# Shaping a minibinder for ribosome-binding factor A

The target is ribosome-binding factor A: MAAGSRQKKYSSLLQKDLSEIFQKQMANAFGKAFITITDVEVSPDLSFAKIYLSLMLSDKPSETLEMIRERKSEIRKHLGNRIGKQVRIVPEIAFFIDDTLEKASRMEDILSKLEIPPEEEEEEDDENNED

The starting binder is: SKARRIYRKMMRKIKRLVRKFERNNPEFSYDDLMRLLDKIQDIFFEFQERVDEDDEEYDDLLKDLIRSAFIFLHRIEKKMKRRNKKSQ

Predicted structure:
């Protein structure tokens, strides 16, 4: 496990602490939404982090994202209070929507409505066992 | 590996929790769903507590756990959105 280990540990720390901030310290601060962090990408110098979010139960996900972005300084202040003794400098953070889960679910819905013939399922059983 | 064993245990907890929720709450409220989501988030936290952060599979297994859970939860969310449309 080589040079990327520090980035992984930092990413895990941010994911855990930011998740607790959204769930506890800033619960309901962003309207009707359940906010989950699905990925954190930390820069090599540990000065910057991209925070990818899944926004469930939000009627207007893009508006929820903008509410989160507008309060970035407040979120970062909570983060600093939690990890300030563990790190020298609290990283800058930026928030993005992770739409890969919604795209995967939408594709699954489309495929189920096409009602692919049952005979194809028999051929896929062997593929699952091979790997 | 220990990490994959914990992942499978957490996934079984999630599947059981979702199945029990659907069976026992056919007309669930928004608050019921929020409580389910909080419990599932707690399972993600449990994975993070029990799996060593230095484990090579930590990041991949955590991402898989979250993504798999949300496939189940998307189905439940659609049921609520369909009901909300009827009441509006």
């Amino acid at each position: 496990m080589a040079a990327g280990s520090r980035q992984k540990k930092y990413s895990s720390l941010l994911q855990k602490d930011l998740s607790e901030i959204f769930q506890k310290q800033m619960a309901n601060a962003f309207g009707k939404a359940f906010i989950t962090i699905t990925d954190v990408e930390v820069s090599p110098d540990l000065s910057f982090a991209k925070i990818y979010l899944s926004l469930m139960l939000s009627d207007k996900p893009s508006e929820t994202l903008e509410m989160i972005r507008e309060r970035k300084s407040e979120i970062r202040k909570h983060l600093g209070n939690r990890i300030g003794k563990q790190v020298r400098i609290v990283p800058e953070i930026a928030f993005f929507i992770d739409d890969t889960l919604e795209k995967a679910s939408r594709m699954e819905d489309i495929l189920s409505k096409l009602e692919i013939p049952p005979e194809e399922e028999e051929e896929e059983d062997d593929e699952n066992n091979e790997d | 590996s220990k990490a994959r064993r914990i992942y499978r245990k957490m996934m079984r907890k999630i599947k059981r929790l979702v199945r029990k929720f659907e069976r026992n709450n056919p007309e669930f409220s928004y608050d019921d769903l929020m409580r389910l989501l909080d419990k599932i988030q707690d399972i993600f936290f449990e994975f993070q507590e029990r799996v060593d952060e230095d484990d090579e599979e930590y990041d991949d297994l955590l991402k898989d756990l979250i993504r798999s859970a949300f496939i189940f939860l998307h189905r439940i969310e659609k049921k609520m959105k369909r009901r909300n449309k009827k009441s509006q």

All structures and binding effects here are predictions from computer-modelled interfaces, not measurements.

## Around the target's Lys32 and Glu102

Problem: In the starting design, our first template, the binder's Tyr30 sits in helix 2 and rests against the target's Lys32 and Leu57. Would you expect swapping tyrosine 30 to glutamate to destabilise the complex?

Solution: No, the complex is predicted to be stabilised. Glu30 stays against Lys32 and forms a salt bridge with it. The binder also repositions, bringing its Tyr58, Ile66 and His74 against the target's Ser12, Thr38 and Leu101, respectively. Both the charge pairing and the new seating may help. This design becomes the template.

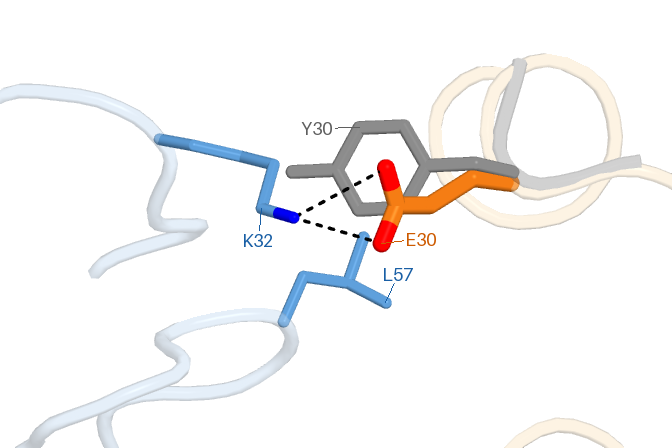
Tyrosine 30 (gray) to glutamate (orange), with the old binder overlaid on the new pose and the target's Lys32 and Leu57 in blue. Only one of the repeated predictions is pictured each time, with dashes for its possible hydrogen bonds; the description keeps to bonds found in a majority of the models.

Problem: The binder's His74, in helix 3, lies against the target's Met56, Leu101 and Glu102. How would you characterise the binding outcome of histidine 74 to lysine?

Solution: Impaired binding is predicted. Lys74 makes a salt bridge with Glu102 but gives up the ring's packing, and the binder's Ile66 leaves the target's Thr38. A charge pair apparently cannot replace a ring fitted against this partly nonpolar patch. The template keeps His74.

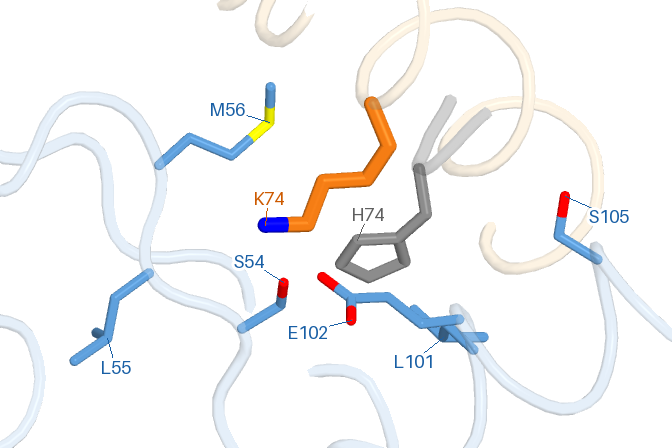
Histidine 74 to lysine, with target residues including Met56, Leu101 and Glu102.

Problem: In helix 2, the binder's Met34 touches the target's Phe34 and Leu57. Is there any binding penalty from methionine 34 to arginine?

Solution: None; the prediction is a bonus. Arg34 keeps the contact with Leu57 and trades the one with Phe34 for a hydrogen bond to the backbone of the target's Lys32. Arginine probably suits this loop because its long stem can pack while its tip donates hydrogen bonds to exposed carbonyls. Arg34 joins the template.

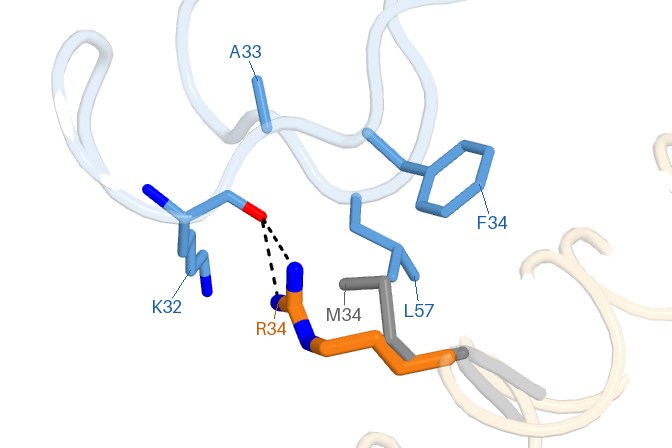
Methionine 34 to arginine, with the target's Lys32, Ala33, Phe34 and Leu57.

## Facing the target's Leu101

Problem: The binder's Arg67, in helix 3, hydrogen-bonds to the target's Thr100 and leans on Leu101. If we swap arginine 67 to isoleucine, do we lose affinity?

Solution: Yes, predicted affinity falls sharply. Ile67 still meets Leu101, but its side chain cannot hydrogen-bond to Thr100. The binder's Glu30 and Arg34 also come away from the target's Leu57, and its Tyr58 stops packing against Ser12. New hydrogen bonds to the target's Gln23 and Lys8 do not compensate. These distant changes suggest that arginine helps seat the whole binder, and it stays.

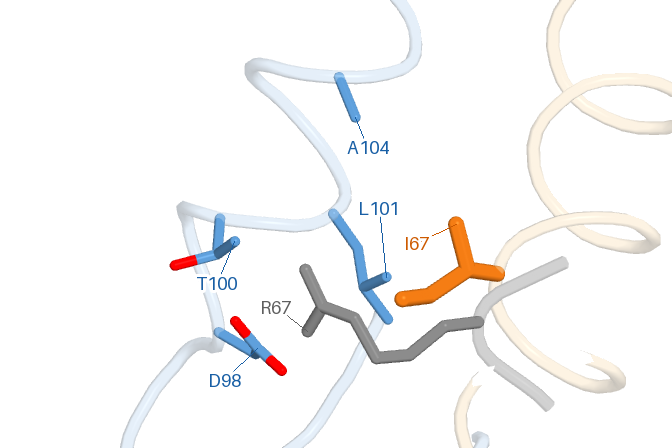
Arginine 67 to isoleucine, with the target's Asp98, Thr100, Leu101 and Ala104.

Problem: One turn along, the binder's Phe70 nestles among the target's Thr36, Ser54, Met56 and Leu101. Assume we swap phenylalanine 70 to leucine. Is binding predicted to drop?

Solution: No, it is predicted to rise. Leu70 retains only Thr36 and Leu101, and some contacts elsewhere, with the target's Ser11, Thr38 and Asp39, disappear. The contacts do not explain the gain, though a smaller nonpolar side chain may fit more comfortably here. The template takes Leu70.

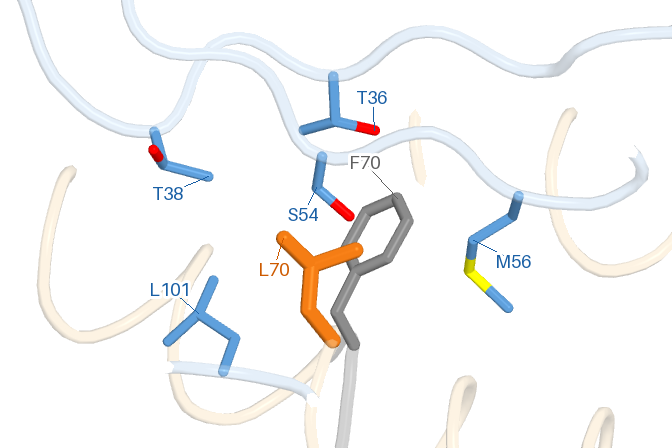
Phenylalanine 70 to leucine, with the target's Thr36, Thr38, Ser54, Met56 and Leu101.

## Beside the target's Met56 and Leu57

Problem: The binder's Glu77, in helix 3, lies along the target's Met56 and hydrogen-bonds to the backbone of Leu57. Up, down or flat: how does glutamate 77 to leucine affect binding?

Solution: Down, by prediction. Leu77 only grazes Met56, and the backbone hydrogen bond is gone, as is one between the binder's His74 and the target's Ser54. Although the neighbouring target side chains are nonpolar, this position probably needs an acceptor for their backbone. The template keeps Glu77.

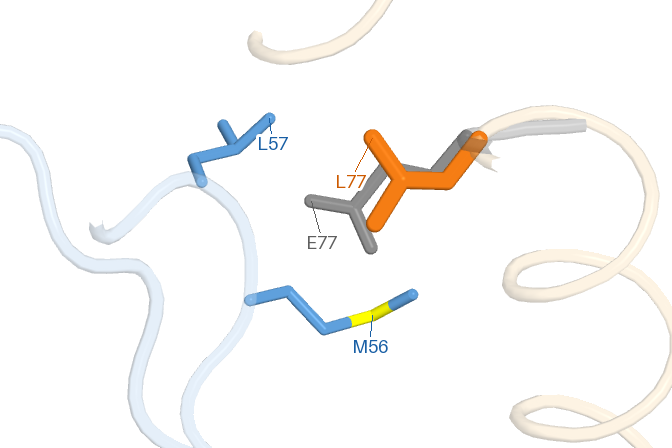
Glutamate 77 to leucine, with the old binder overlaid on the new pose beside the target's Met56 and Leu57.

Problem: The binder's Leu37, in helix 2, makes nonpolar contacts with the target's Phe34, Met56 and Leu57. Would you expect leucine 37 to glycine to destabilise the complex?

Solution: No, the modelled complex is likely stabilised. Gly37 merely brushes Phe34, but the binder's Arg34 gains a hydrogen bond to the backbone of the target's Ala27, and its Asp38 and Asp42 bond to the target's Gln23. Glycine usually costs both packing and helix stability. Here, removing bulk may let helix 2 settle where its polar groups reach partners, outweighing lost contacts that also include the target's Ala104 and Ser54. Gly37 enters the template.

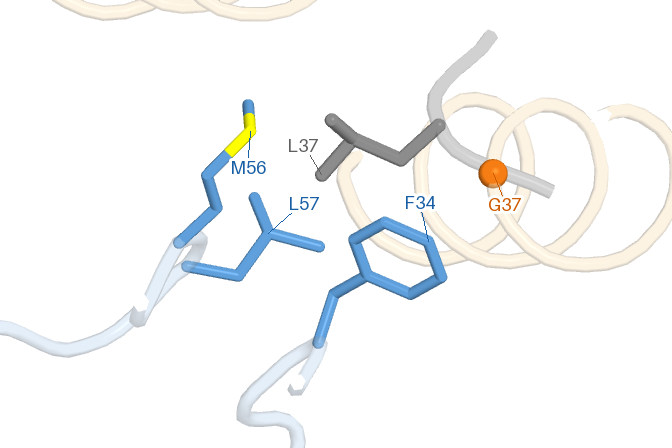
Leucine 37 to glycine, with the target's Phe34, Met56 and Leu57.

## Near the target's Lys8 and Ser12

Problem: Early in helix 3, the binder's Asp59 has only glancing contact with the target's Lys8. How would you characterise the binding outcome of aspartate 59 to arginine?

Solution: Predicted binding is essentially unchanged. Arg59 reaches the target's Asp39 for a salt bridge and hydrogen-bonds to the backbone of Val40. The cost of ordering and desolvating a flexible side chain may cancel these gains. The template retains Asp59.

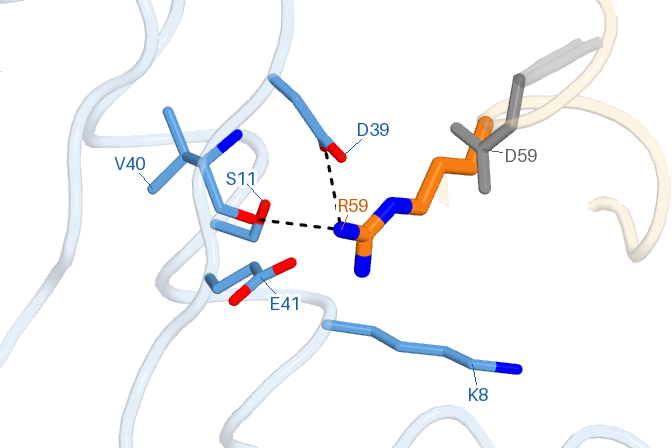
Aspartate 59 to arginine, with target residues including Lys8, Asp39 and Val40.

Problem: In the loop between helices 2 and 3, the binder's Glu53 touches and hydrogen-bonds to the target's Ser12. Is there any binding penalty from glutamate 53 to proline?

Solution: None is predicted, and no bonus either. Pro53 scarcely reaches Ser12, and the binder's Tyr58 also loses its hydrogen bond to that serine. Perhaps these bonds are worth little in competition with water, or a stiffer loop offsets their loss. Glu53 stays.

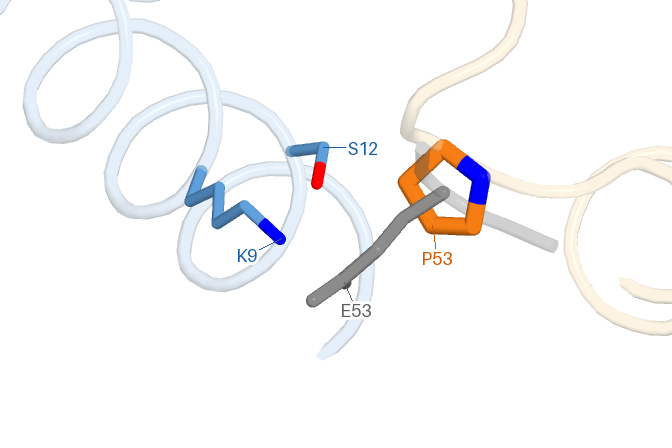
Glutamate 53 to proline, with the target's Lys9 and Ser12.

## Along the binder's three helices

Problem: The binder's Lys15, in helix 1, has no lasting contact with the target. If we swap lysine 15 to glutamate, do we lose affinity?

Solution: No, predicted affinity is roughly kept. Glu15 finds no regular partner either, although the binder moves and its His74 slips off the target's Met56. The charge at position 15 seems to matter little, and this step leaves the template alone.

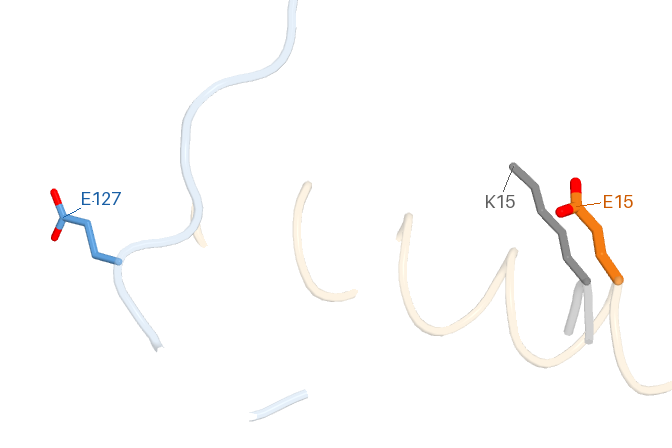
Lysine 15 to glutamate, with the target's Glu127.

Problem: The binder's Ile71, in helix 3, lightly brushes the target's Ser105 and Glu108. Assume we swap isoleucine 71 to tryptophan. Is binding predicted to drop?

Solution: No, it is predicted to stay about level. The large ring spreads over the target's Leu101, Ala104 and Glu108, while the binder's His74 loses contact with Met56. Packing gained in one place may simply be paid for in another. The template keeps Ile71.

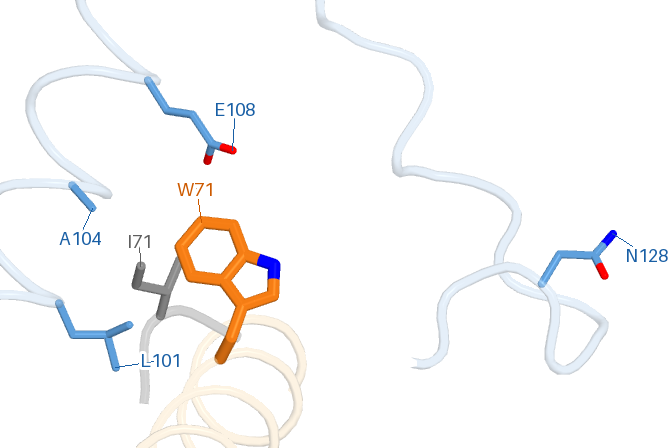
Isoleucine 71 to tryptophan, with the target's Leu101, Ala104, Glu108 and Asn128.

Problem: The binder's Arg19, in helix 1, has no consistent partner on the target. Up, down or flat: how does arginine 19 to histidine affect binding?

Solution: About flat, as computed. The binder sits somewhat differently, but His19 does not engage the target either, which probably explains why a shorter, mostly neutral side chain is tolerated. The swap is not carried forward.

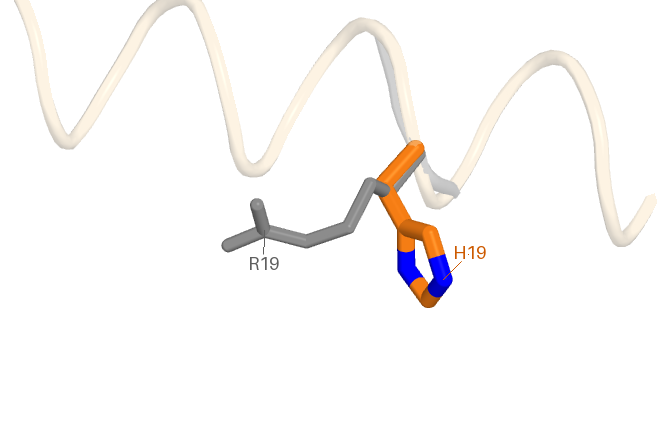
Arginine 19 to histidine, with the old binder overlaid on the new pose and no target residue near enough to draw.

Problem: The binder's Phe45, in helix 2, lies across the target's Lys16, Ser19 and Glu20. Would you expect phenylalanine 45 to glutamate to destabilise the complex?

Solution: Yes, the complex is predicted to be destabilised. Glu45 loses the ring's packing and places a negative charge near Glu20, and both probably hurt. The binder's Gln41 gains contacts with the target's Phe34, Ile35 and Thr36, but hydrogen bonds to the target's Ala33 and Ser12 are lost. Phe45 remains in the template.

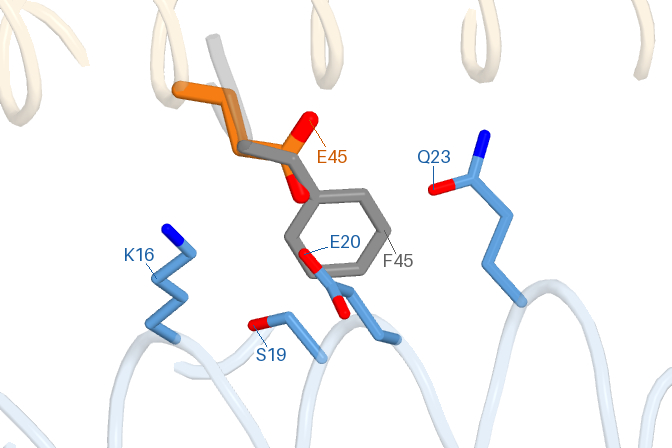
Phenylalanine 45 to glutamate, with the target's Lys16, Ser19, Glu20 and Gln23.

Problem: The binder's Tyr7, early in helix 1, makes no persistent contact with the target. How would you characterise the binding outcome of tyrosine 7 to lysine?

Solution: Binding is expected to be much the same. Lys7 likewise stays unengaged, so the added positive charge apparently gains nothing from the target's acidic tail. The template keeps Tyr7.

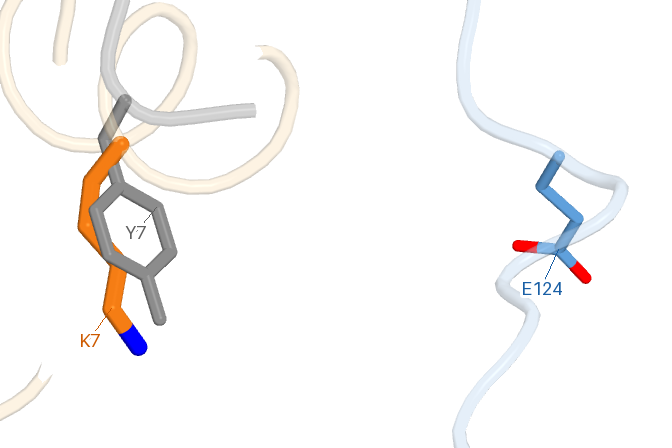
Tyrosine 7 to lysine, with the target's Glu124.

Problem: This step returns to the binder's Lys15 in helix 1, still without a regular target partner. Is there any binding penalty from lysine 15 to alanine?

Solution: The prediction shows neither penalty nor bonus. Ala15 forms no lasting contact. Positive, negative and small neutral side chains all fare alike here, suggesting that the position contributes little to recognition. Lys15 stays.

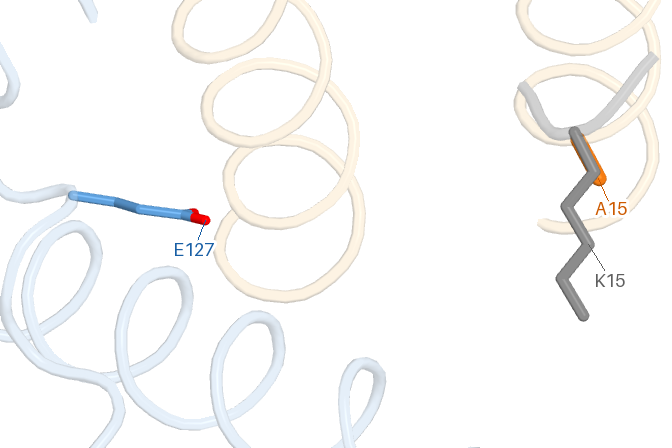
Lysine 15 to alanine, with the target's Glu127.

Problem: The binder's Asp31 follows Glu30 in helix 2 but has no stable hold on the target. If we swap aspartate 31 to glutamine, do we lose affinity?

Solution: No, computed affinity is more or less kept. Gln31 is also unpartnered, so removing the charge presumably breaks nothing of value, even next door to a position that matters. The template retains Asp31.

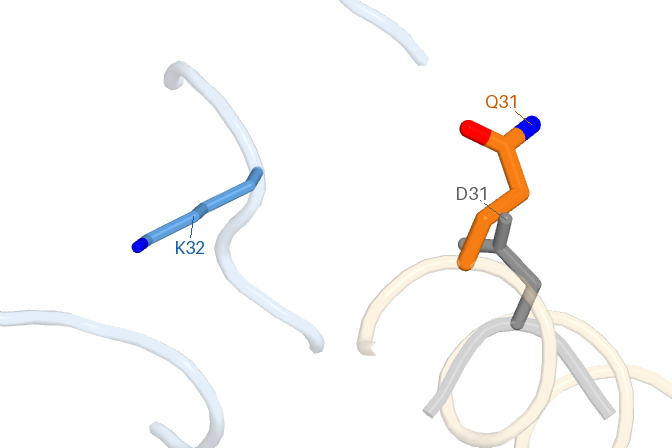
Aspartate 31 to glutamine, with the target's Lys32.

Problem: Late in helix 3, the binder's Lys81 makes no sustained contact with the target. Assume we swap lysine 81 to glutamate. Is binding predicted to drop?

Solution: No, it is predicted to hold about level. Glu81 also lacks a partner, which may be why reversing the charge matters little. The binder's Arg34 loses its hydrogen bond to the backbone of the target's Ala33 without evident cost. The template keeps Lys81.

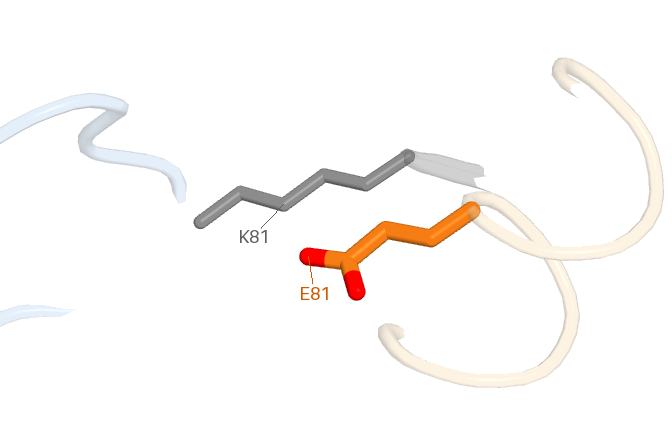
Lysine 81 to glutamate, with no target residue near enough to draw.

## The whole interface

The best design carries tyrosine 30 to glutamate, methionine 34 to arginine, leucine 37 to glycine and phenylalanine 70 to leucine. Its predicted binding is far better than that of the starting design, and its interface is modelled with confidence.

Its sequence is: SKARRIYRKMMRKIKRLVRKFERNNPEFSEDDLRRLGDKIQDIFFEFQERVDEDDEEYDDLLKDLIRSALIFLHRIEKKMKRRNKKSQ

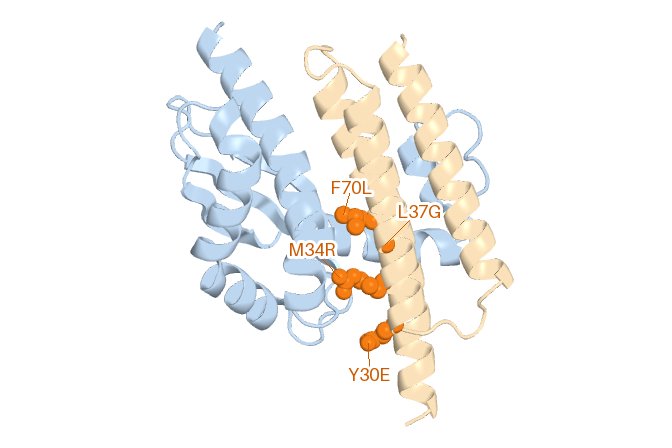
The final complex, with the target in pale blue, the binder in pale orange and the side chains that differ from the start as orange spheres.

On the binder's helix 2, the predictions favor a long hydrogen-bond donor at position 34 for the target backbone at Ala27, Lys32 and Ala33. They prefer glycine to leucine at 37, with polar residues at 38, 41 and 42 meeting the target's Gln23, and a ring at 45 across its Lys16, Ser19 and Glu20. Glutamate is favored over tyrosine at 30, although its salt bridge does not persist in the final model.

On helix 3, they favor arginine at 67 and a medium-sized nonpolar side chain at 70, both against the target's Leu101, along with histidine at 74 beside its Met56 and an acceptor at 77 for its Leu57 backbone. The binder's Asp54, Lys63, Arg75 and Lys78 form salt bridges with the target's Lys9, Asp39, Glu108 and Asp109, respectively, though no step tests them.

The predictions argue against an acid facing the target's Glu20, lysine in place of the binder's His74, and nonpolar replacements for its hydrogen-bonding Arg67 and Glu77. They offer little reward for the extra contacts tried at binder positions 59 and 71, or for swaps at positions that do not engage the target.